The target was a DUF4440 domain-containing protein from an unclassified Oleiphilus.

Target sequence, possibly a single domain of the protein: MKRSFRRFLFLALCVLPWVTPLQAEDFNSLKRAKLTEAQSVNQLKYMMVKGFDRIKKEVVKNGSFPPFGLTLSPDAEFKAVIPDIEAKLPSQVVLVKLAESMAAIAQTRSMWAVGIMYIRAIKRDDGTYVQRIIVMTEHIAGWARHWAYPFKMEDGEFKLGTPQELEVKPVYFTKK

Starting nanobody, numbered sequentially rather than by an antibody scheme: EVQLVESGGGLVQAGGSLRLSCVASGIDPDDFDLAWYRQPPGNERDWVATIDVLRTNYADSVKGRFTVSRDNAKNTLYLQMNSLEPEDTATYYCWDGNSFIWGQGTLVTVSS

The two are predicted to dock like this:
């Protein structure tokens, strides 16, 4: 009762013809034609995670960070956009220049997404202040998200609080 | 929805004073970030003053002459401009740092 020669050759032939379905090109075409909301939001979150990696280094080193922009290319390449302006100017001044730069980039329609990250304080009911990291993101597919992350430095550690999300209308990729 | 409406512009003699207003509807008094900008004729828009919940800042060219303030009860941002010079001639805009929206502008002309 030996099992040495049986149908093992037979099973090897069944694998090869099922590995390359013709539908692969259809999925790629669908991705280029239109992204779903879920796909677009995931790309915004990916870009945001990369932005927070930069922020953690800056806040740990300096206790703060200057406003900066974000781009996500169709190749999933992330880039930080640093405005060509004096770093010691008020963040409002840097933000106006940065918003102009991000709008110009979005108008080329060469990027999947753009964003801006900056710090802003809010006054609480008890009269104290909370520093928040504001994340503004917009996707070429027509989605815009604002996130506000409370943060603090506690015993030399950077700590994020629970974010608040706001849904806003897209303004960078739409024509004005 | 945020809306910004500037007013108070006009013609004034050099050395004179003028007070601009920006009525800012839709602004949270505990979460605001507002600025005054100006655009001289034929030039780019320049920052003048900023105000948020923590502090104010001024461009060097206006320090000591201009004062930004806010009246929370009226939802109004003010720019008090004293010792006006012909170089202060511009369209003045307010800007909201939460929505990134500009007002329509108000023209100030300082004659020599």
């Amino acid at each position: 009762m030996k099992r040495s020669f049986r149908r093992f050759l037979f099973l090897a032939l069944c694998v090869l013809p099922w590995v390359t379905p013709l539908q692969a090109e259809d999925f790629n075409s669908l991705k280029r034609a239109k992204l779903t909301e879920a796909q677009s939001v995931n790309q915004l979150k990916y870009m945001m995670v990369k932005g927070f990696d930069r922020i953690k280094k800056e806040v740990v080193k300096n206790g703060s960070f200057p406003p900066f922009g974000l781009t996500l290319s169709p190749d999933a390449e992330f880039k930080a956009v640093i405005p060509d302006i004096e770093a010691k100017l008020p963040s409002q001044v840097v933000l106006v220049k940065l918003a102009e730069s991000m709008a110009a980039i979005a108008q080329t329609r060469s990027m999947w997404a753009v964003g801006i990250m900056y710090i802003r304080a809010i006054k609480r009911d008890d009269g104290t202040y909370v520093q928040r990291i504001i994340v503004m993101t917009e996707h070429i597919a027509g989605w815009a998200r604002h996130w506000a992350y409370p943060f603090k430095m506690e015993d030399g550690e950077f700590k994020l609080g629970t974010p608040q999300e706001l849904e806003v209308k897209p303004v960078y990729f739409t024509k004005k | 929805e945020v809306q910004l409406v500037e007013s108070g512009g006009g013609l004034v003699q050099a050395g004179g004073s003028l007070r601009l207003s920006c009525v800012a509807s839709g602004i949270d008094p505990d979460d605001f970030d507002l600025a005054w900008y100006r655009q001289p004729p034929g030039n780019e828009r320049d920052w003048v003053a900023t105000i948020d919940v923590l502090r104010t800042n001024y461009a060097d060219s206006v320090k000591g002459r201009f004062t930004v303030s806010r009246d929370n009860a009226k939802n109004t941002l003010y720019l008090q401009m004293n010792s006006l010079e012909p170089e202060d001639t511009a369209t003045y805009y307010c800007w909201d740092g939460n929505s990134f929206i500009w007002g329509q502008g108000t023209l100030v002309t300082v004659s020599s």

All structures and binding effects described here were computed, not measured.

In the L54R/F100S variant, predicted recognition of the target was much poorer than in the starting design. The binder's L54, in CDR2, had rested against the target's A121 and Y129, while F100, in CDR3, had nestled among the target's L95, A99, Y118 and M136. Arginine brought a charge to the first site, and serine was too small and polar to fill the second. Either could have cost hydrophobic contact, but the variant could not be placed reliably on the target, so its own contacts were unknown.

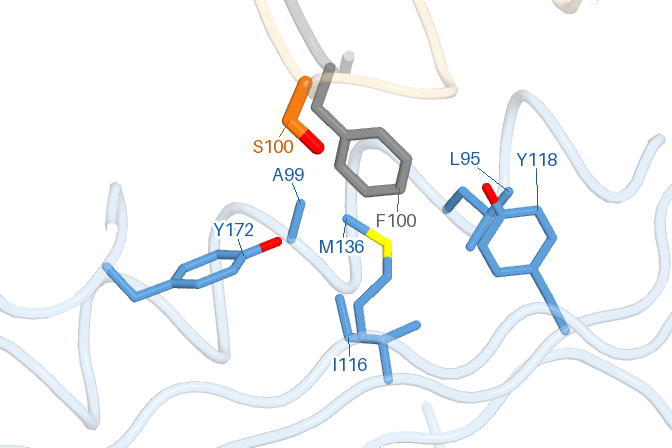
F100S beside the target's L95, A99, Y118 and M136, with the old side chain gray, the new one orange and target residues blue. These views use one predicted model apiece and draw its polar contacts as dashes; the discussion ignores those that don't recur across predictions.

Were the binder to take on D31I/N57W, the expected result would be a large loss of binding. D31, in CDR1, had formed salt bridges with the target's R120 and R132 and touched its I122. Isoleucine might suit that last neighbor, but it has no charge to offer the arginines. Tryptophan also added considerable bulk where the CDR2 residue N57 had met the target's P90. No dependable complex emerged to show which change mattered.

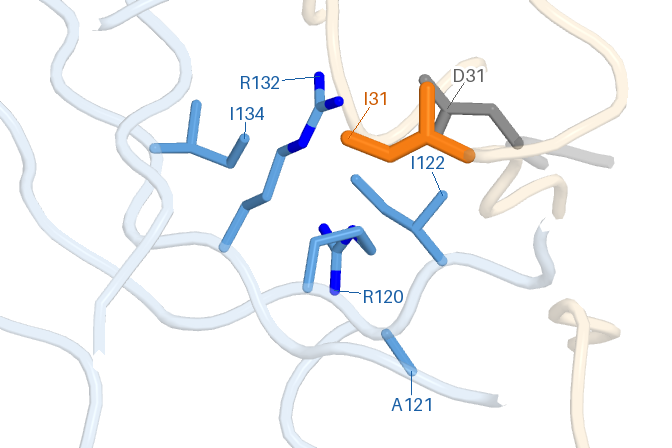
D31I with the target's R120, I122 and R132.

Within CDR3, G97M/F100H in the binder was predicted to weaken binding severely. The backbone of G97 had hydrogen-bonded to the target's Y118, and adding a side chain could have crowded that close approach. Histidine kept a ring at position 100, but a smaller, more polar one for a largely hydrophobic patch. With the binding mode uncertain, both explanations remained inferences.

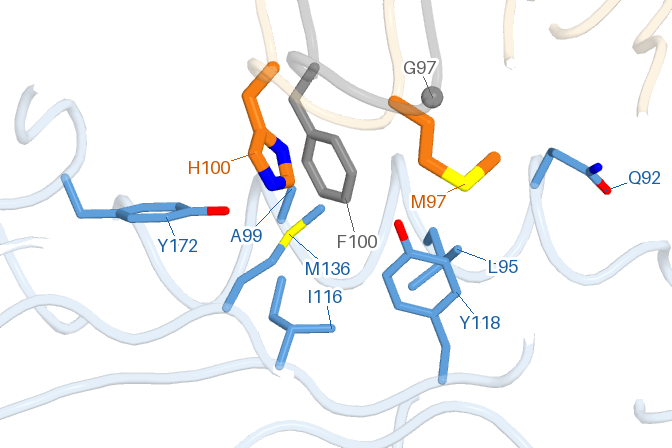
G97M/F100H near the target's L95, A99, Y118 and M136.

In the N57Y/F100M variant, modelled recognition fell sharply. Tyrosine can stack against proline, yet it was much larger than the asparagine that had lain beside the target's P90. Methionine preserved the hydrophobic character of F100 while giving up its flat, rigid shape. Chemically reasonable as both were, the pair yielded no trustworthy model of the complex.

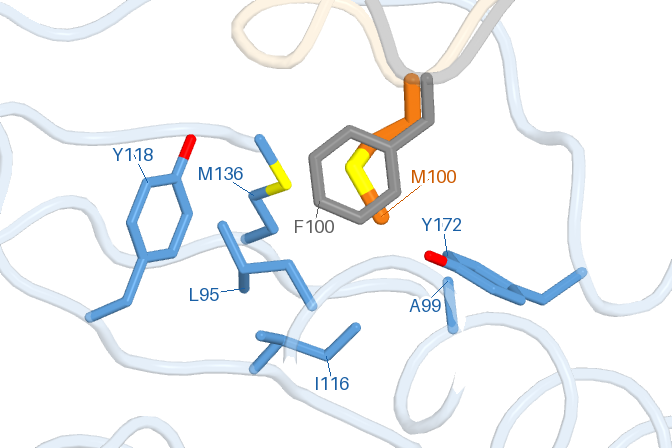
F100M among the target's L95, A99, Y118 and M136.

Were the binder to adopt I51N/V53G, the predicted result would be an improvement in binding. Both positions lay in CDR2. Residue 51 only grazed the target's Q92 before and after, and glycine gave up the contacts V53 had made with the target's A121 and Y129. The gains appeared in CDR1: the backbones of the binder's F32 and L34 hydrogen-bonded to the target's R120 and Q92, respectively, and D33 gained a salt bridge with R120. Meanwhile, the binder's D30 lost its backbone hydrogen bond and packing with the target's K123.

The altered CDR2 may have let the neighboring loop settle differently, though neither mutation could be credited alone. This variant became the running best, and both mutations were carried forward.

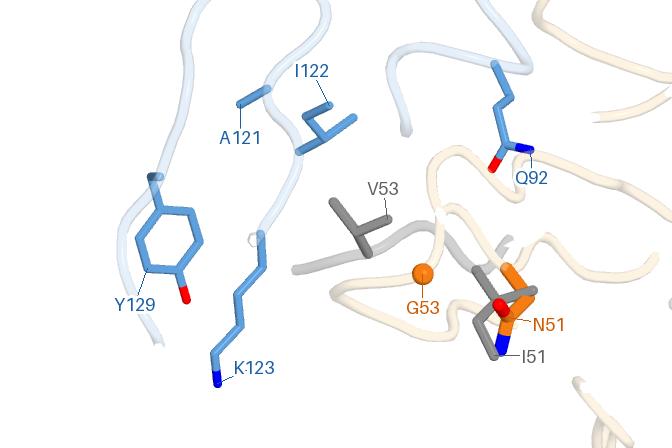
I51N/V53G with the target's Q92, A121 and Y129.

Spanning CDR1 and CDR2, D31I/N51T was predicted to weaken binding greatly relative to the new running best. N51 had made only glancing contact with the target's Q92, whereas D31 had still paired with the target's R120 and R132. The variant had no well-defined placement. D31I had now fared badly with two different partners, which suggested a need for the negative charge without isolating it.

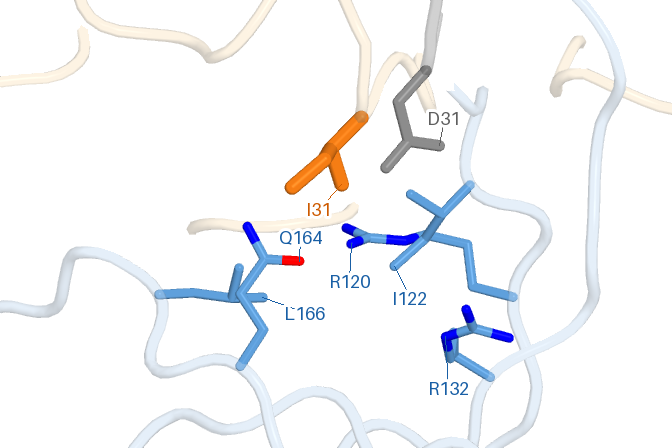
D31I facing the target's R120, I122 and R132.

In the N51Q/N57D variant, computed recognition was far poorer. Both mutations were conservative: glutamine lengthened the side chain near the target's Q92, and aspartate put a charge beside the target's P90, which could not compensate it. The binder's position on the target became uncertain, and the modest earlier contacts did not explain so large a drop.

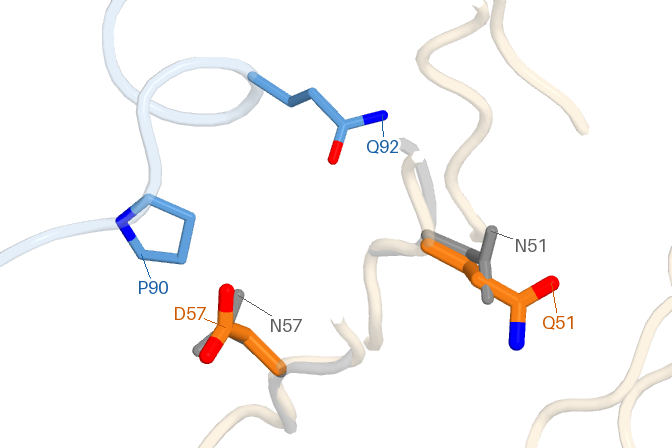
N51Q/N57D laid onto the earlier design's pose, beside the target's P90 and Q92.

Were the binder given T50I/L54G, a heavy loss of binding would be expected. In the running best, the CDR2 residue T50 both leaned on and hydrogen-bonded to the target's Q92, and isoleucine lacks threonine's hydroxyl. Glycine removed the leucine side chain that had reached the target's A121, K123 and Y129. No credible complex was obtained, but with V53 already gone, this part of the loop may have had too little left to hold the target's strand.

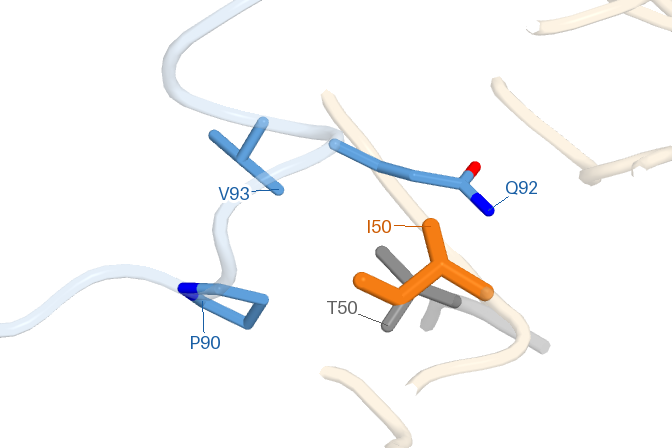
T50I near the target's P90, Q92 and V93.

Within CDR1, F32A/D33N in the binder was predicted to strengthen binding to the target. Position 32 had engaged the target's R120 through its backbone, and alanine kept that hydrogen bond without the ring. N33 retained the aspartate's hydrogen bond to the target's Q92 and its packing against Q92 and R120, but lost the salt bridge. The binder's D31 gained a backbone hydrogen bond to R120.

The salt bridge at position 33 thus appeared dispensable. Shedding a bulky ring, or one charge from an acidic loop, may have eased the fit around R120, although the two effects could not be separated. Both mutations were kept in the new running best.

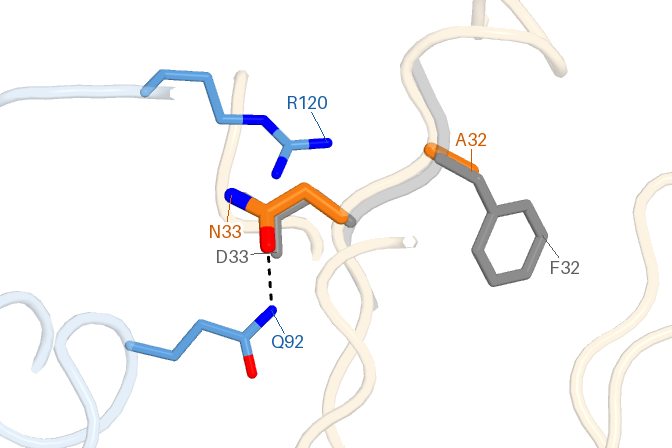
F32A/D33N with the target's Q92 and R120.

In the A32T/F100Y variant, predicted recognition was much worse than in this running best. Threonine could in principle keep the backbone bond from position 32 to the target's R120, though its branched side chain might alter the loop. Tyrosine added a hydroxyl to the ring lying against the target's L95, A99, Y118 and M136, where there may have been no room or partner for it. The modelled complex was too uncertain to check either idea.

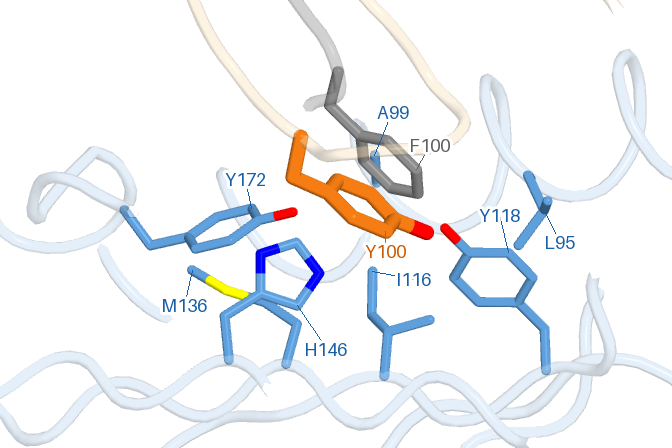
F100Y amid the target's L95, A99, Y118 and M136.

Were the binder to carry D52E/L54E, the computed result would be a major loss of binding. The backbone of D52 had hydrogen-bonded to the target's R120, so the effect of a longer side chain there was hard to judge. Glutamate at 54 put a charge where leucine had covered the target's A121 and Y129. No reliable arrangement was found, as with the arginine and glycine variants at 54, consistent with a preference for a nonpolar side chain.

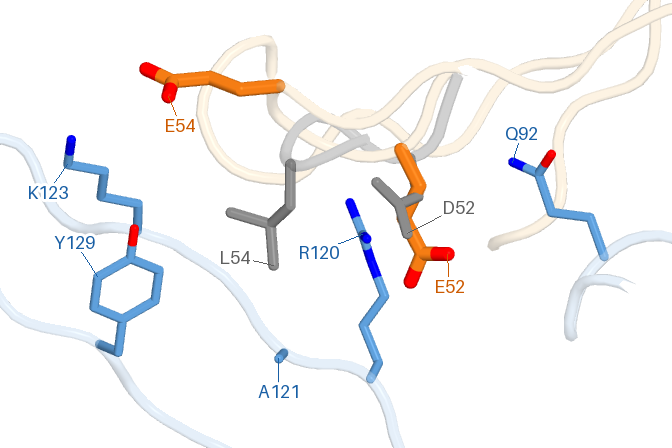
D52E/L54E laid onto the earlier design's pose, with the target's R120, A121 and Y129.

Within CDR3, S99D/F100V was predicted to weaken binding markedly. The binder's S99 had made no lasting contact with the target, so aspartate displaced no obvious interaction, though it added charge next to a hydrophobic site. Valine was probably too short to span the target's L95, A99, Y118 and M136 as phenylalanine had. The variant's placement remained unresolved.

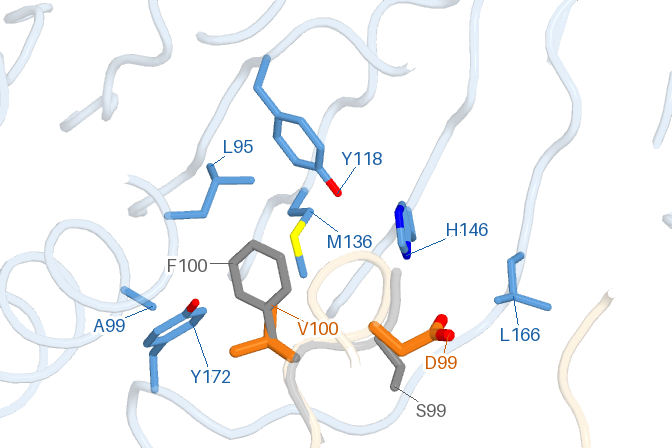
S99D/F100V laid onto the earlier design's pose, near the target's L95, A99, Y118 and M136.

In the N51H/F100W variant, modelled recognition was far weaker. Here the new contacts could be examined. H51 lost the slight touch on the target's Q92. W100 kept the phenylalanine's contacts, reached the target's I116 and hydrogen-bonded to its Y118. However, the binder's G97 lost its backbone bond to Y118, and N33 no longer lay against Q92. The larger ring may have gained local contact at the expense of the wider fit, though H51 could also have been responsible.

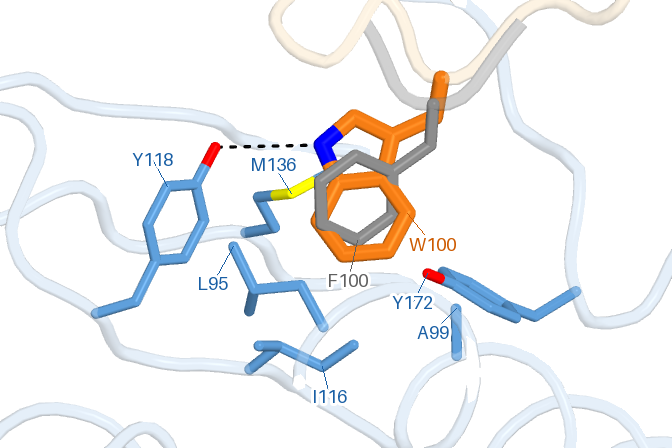
F100W with the target's L95, A99, I116, Y118 and M136.

Were the binder to take on L54G/F100M, binding would be expected to drop steeply. The pair stripped the side chain from the contact with the target's A121 and Y129 and put a flexible chain in place of the ring beside its L95 and Y118. Each mutation had appeared in an earlier unfavorable pair, and together they again left the binding mode undetermined.

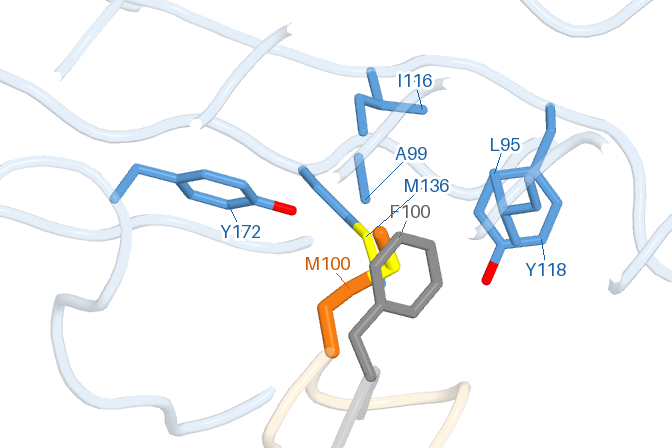
F100M against the target's L95, A99, Y118 and M136.

Across CDR1 and CDR3, D30S/F100V was predicted to weaken binding substantially. Serine removed a likely repulsion between the binder's D30 and the target's D125, and just brushed the target's I122. V100 touched the target's M136 and V171 but no longer reached L95, A99 or Y118. That lost packing plausibly outweighed any electrostatic relief.

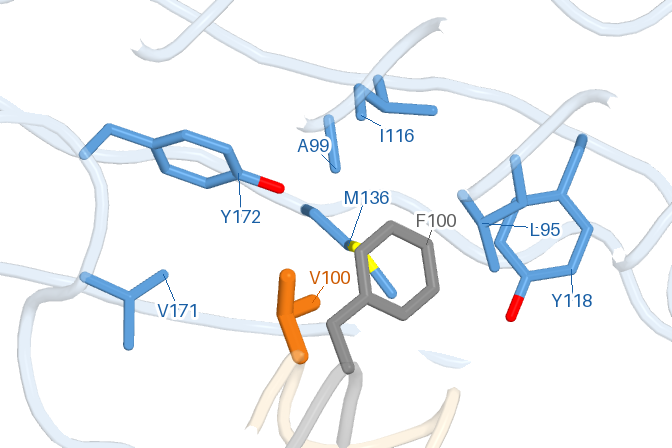
F100V with the target's L95, A99, Y118, M136 and V171.

In the A35F/F100Y variant, computed recognition was again much poorer. The binder's A35, at the end of CDR1, had only skimmed the target's Q92, and a phenyl ring could have crowded that residue or its binder neighbors. Tyrosine once more brought a hydroxyl into the site around the target's L95 and M136. Without a dependable structure, the blame could not be divided.

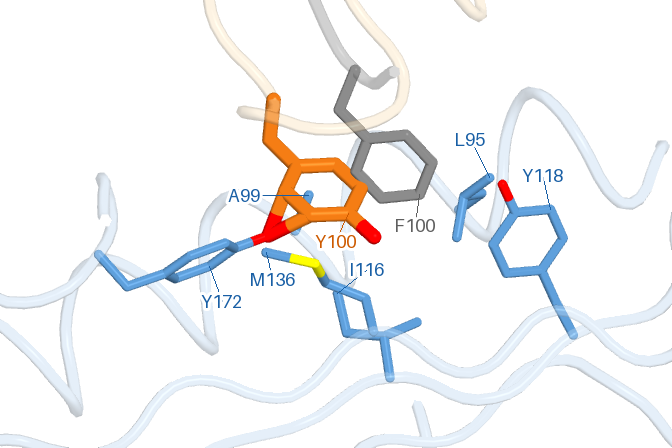
F100Y beside the target's L95, A99, Y118 and M136.

Were the binder to acquire D30N/G97R, the predicted result would be a large loss of binding. Asparagine neutralized the charge near the target's D125, but arginine placed a long, charged side chain where the backbone of G97 had met the target's Y118. No convincing complex resulted. As with methionine at 97, the outcome fitted a need for glycine's small size or backbone freedom.

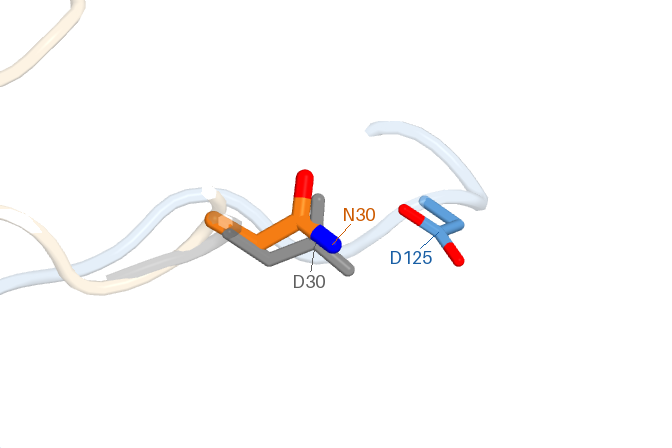
D30N laid onto the earlier design's pose, near the target's D125.

The best design overall carried F32A/D33N/I51N/V53G. It was predicted to bind far better than the starting nanobody, and its interface was modelled with confidence.

Final sequence: EVQLVESGGGLVQAGGSLRLSCVASGIDPDDANLAWYRQPPGNERDWVATNDGLRTNYADSVKGRFTVSRDNAKNTLYLQMNSLEPEDTATYYCWDGNSFIWGQGTLVTVSS

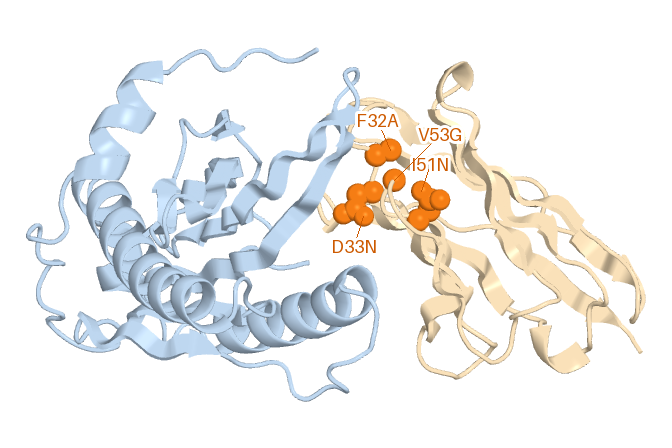
The final complex, with the target pale blue, the binder pale orange and side chains that differ from the start as orange spheres.

The predictions favored a binder that met the target's helical face with aromatic side chains. F100 covered the target's L95, A99, Y118 and M136, while the binder's Y37, W95 and W102 surrounded V96, and W47 lay over P90 and V93. The target's R120 and Q92 formed the polar center. They favored an acidic binder residue at 31, bridging R120 and R132, a neutral amide at 33 and threonine at 50 against Q92, and backbone hydrogen bonds from positions 31, 32 and 52 to R120 and from 34 to Q92. Leucine at binder position 54 suited the target's A121 and Y129, asparagine at 57 suited P90, and glycine at 97 suited the approach to Y118.

Small residues at binder positions 32 and 53, with asparagine at 33 and 51, accompanied the predicted gains. The predictions argued against replacing F100, even with another aromatic, removing the charge at 31, charging or deleting the side chain at 54, adding bulk or charge at 57, or giving 97 a large side chain. Because every mutation was tested in a pair, these preferences were inferences, best supported where the same position recurred with different partners.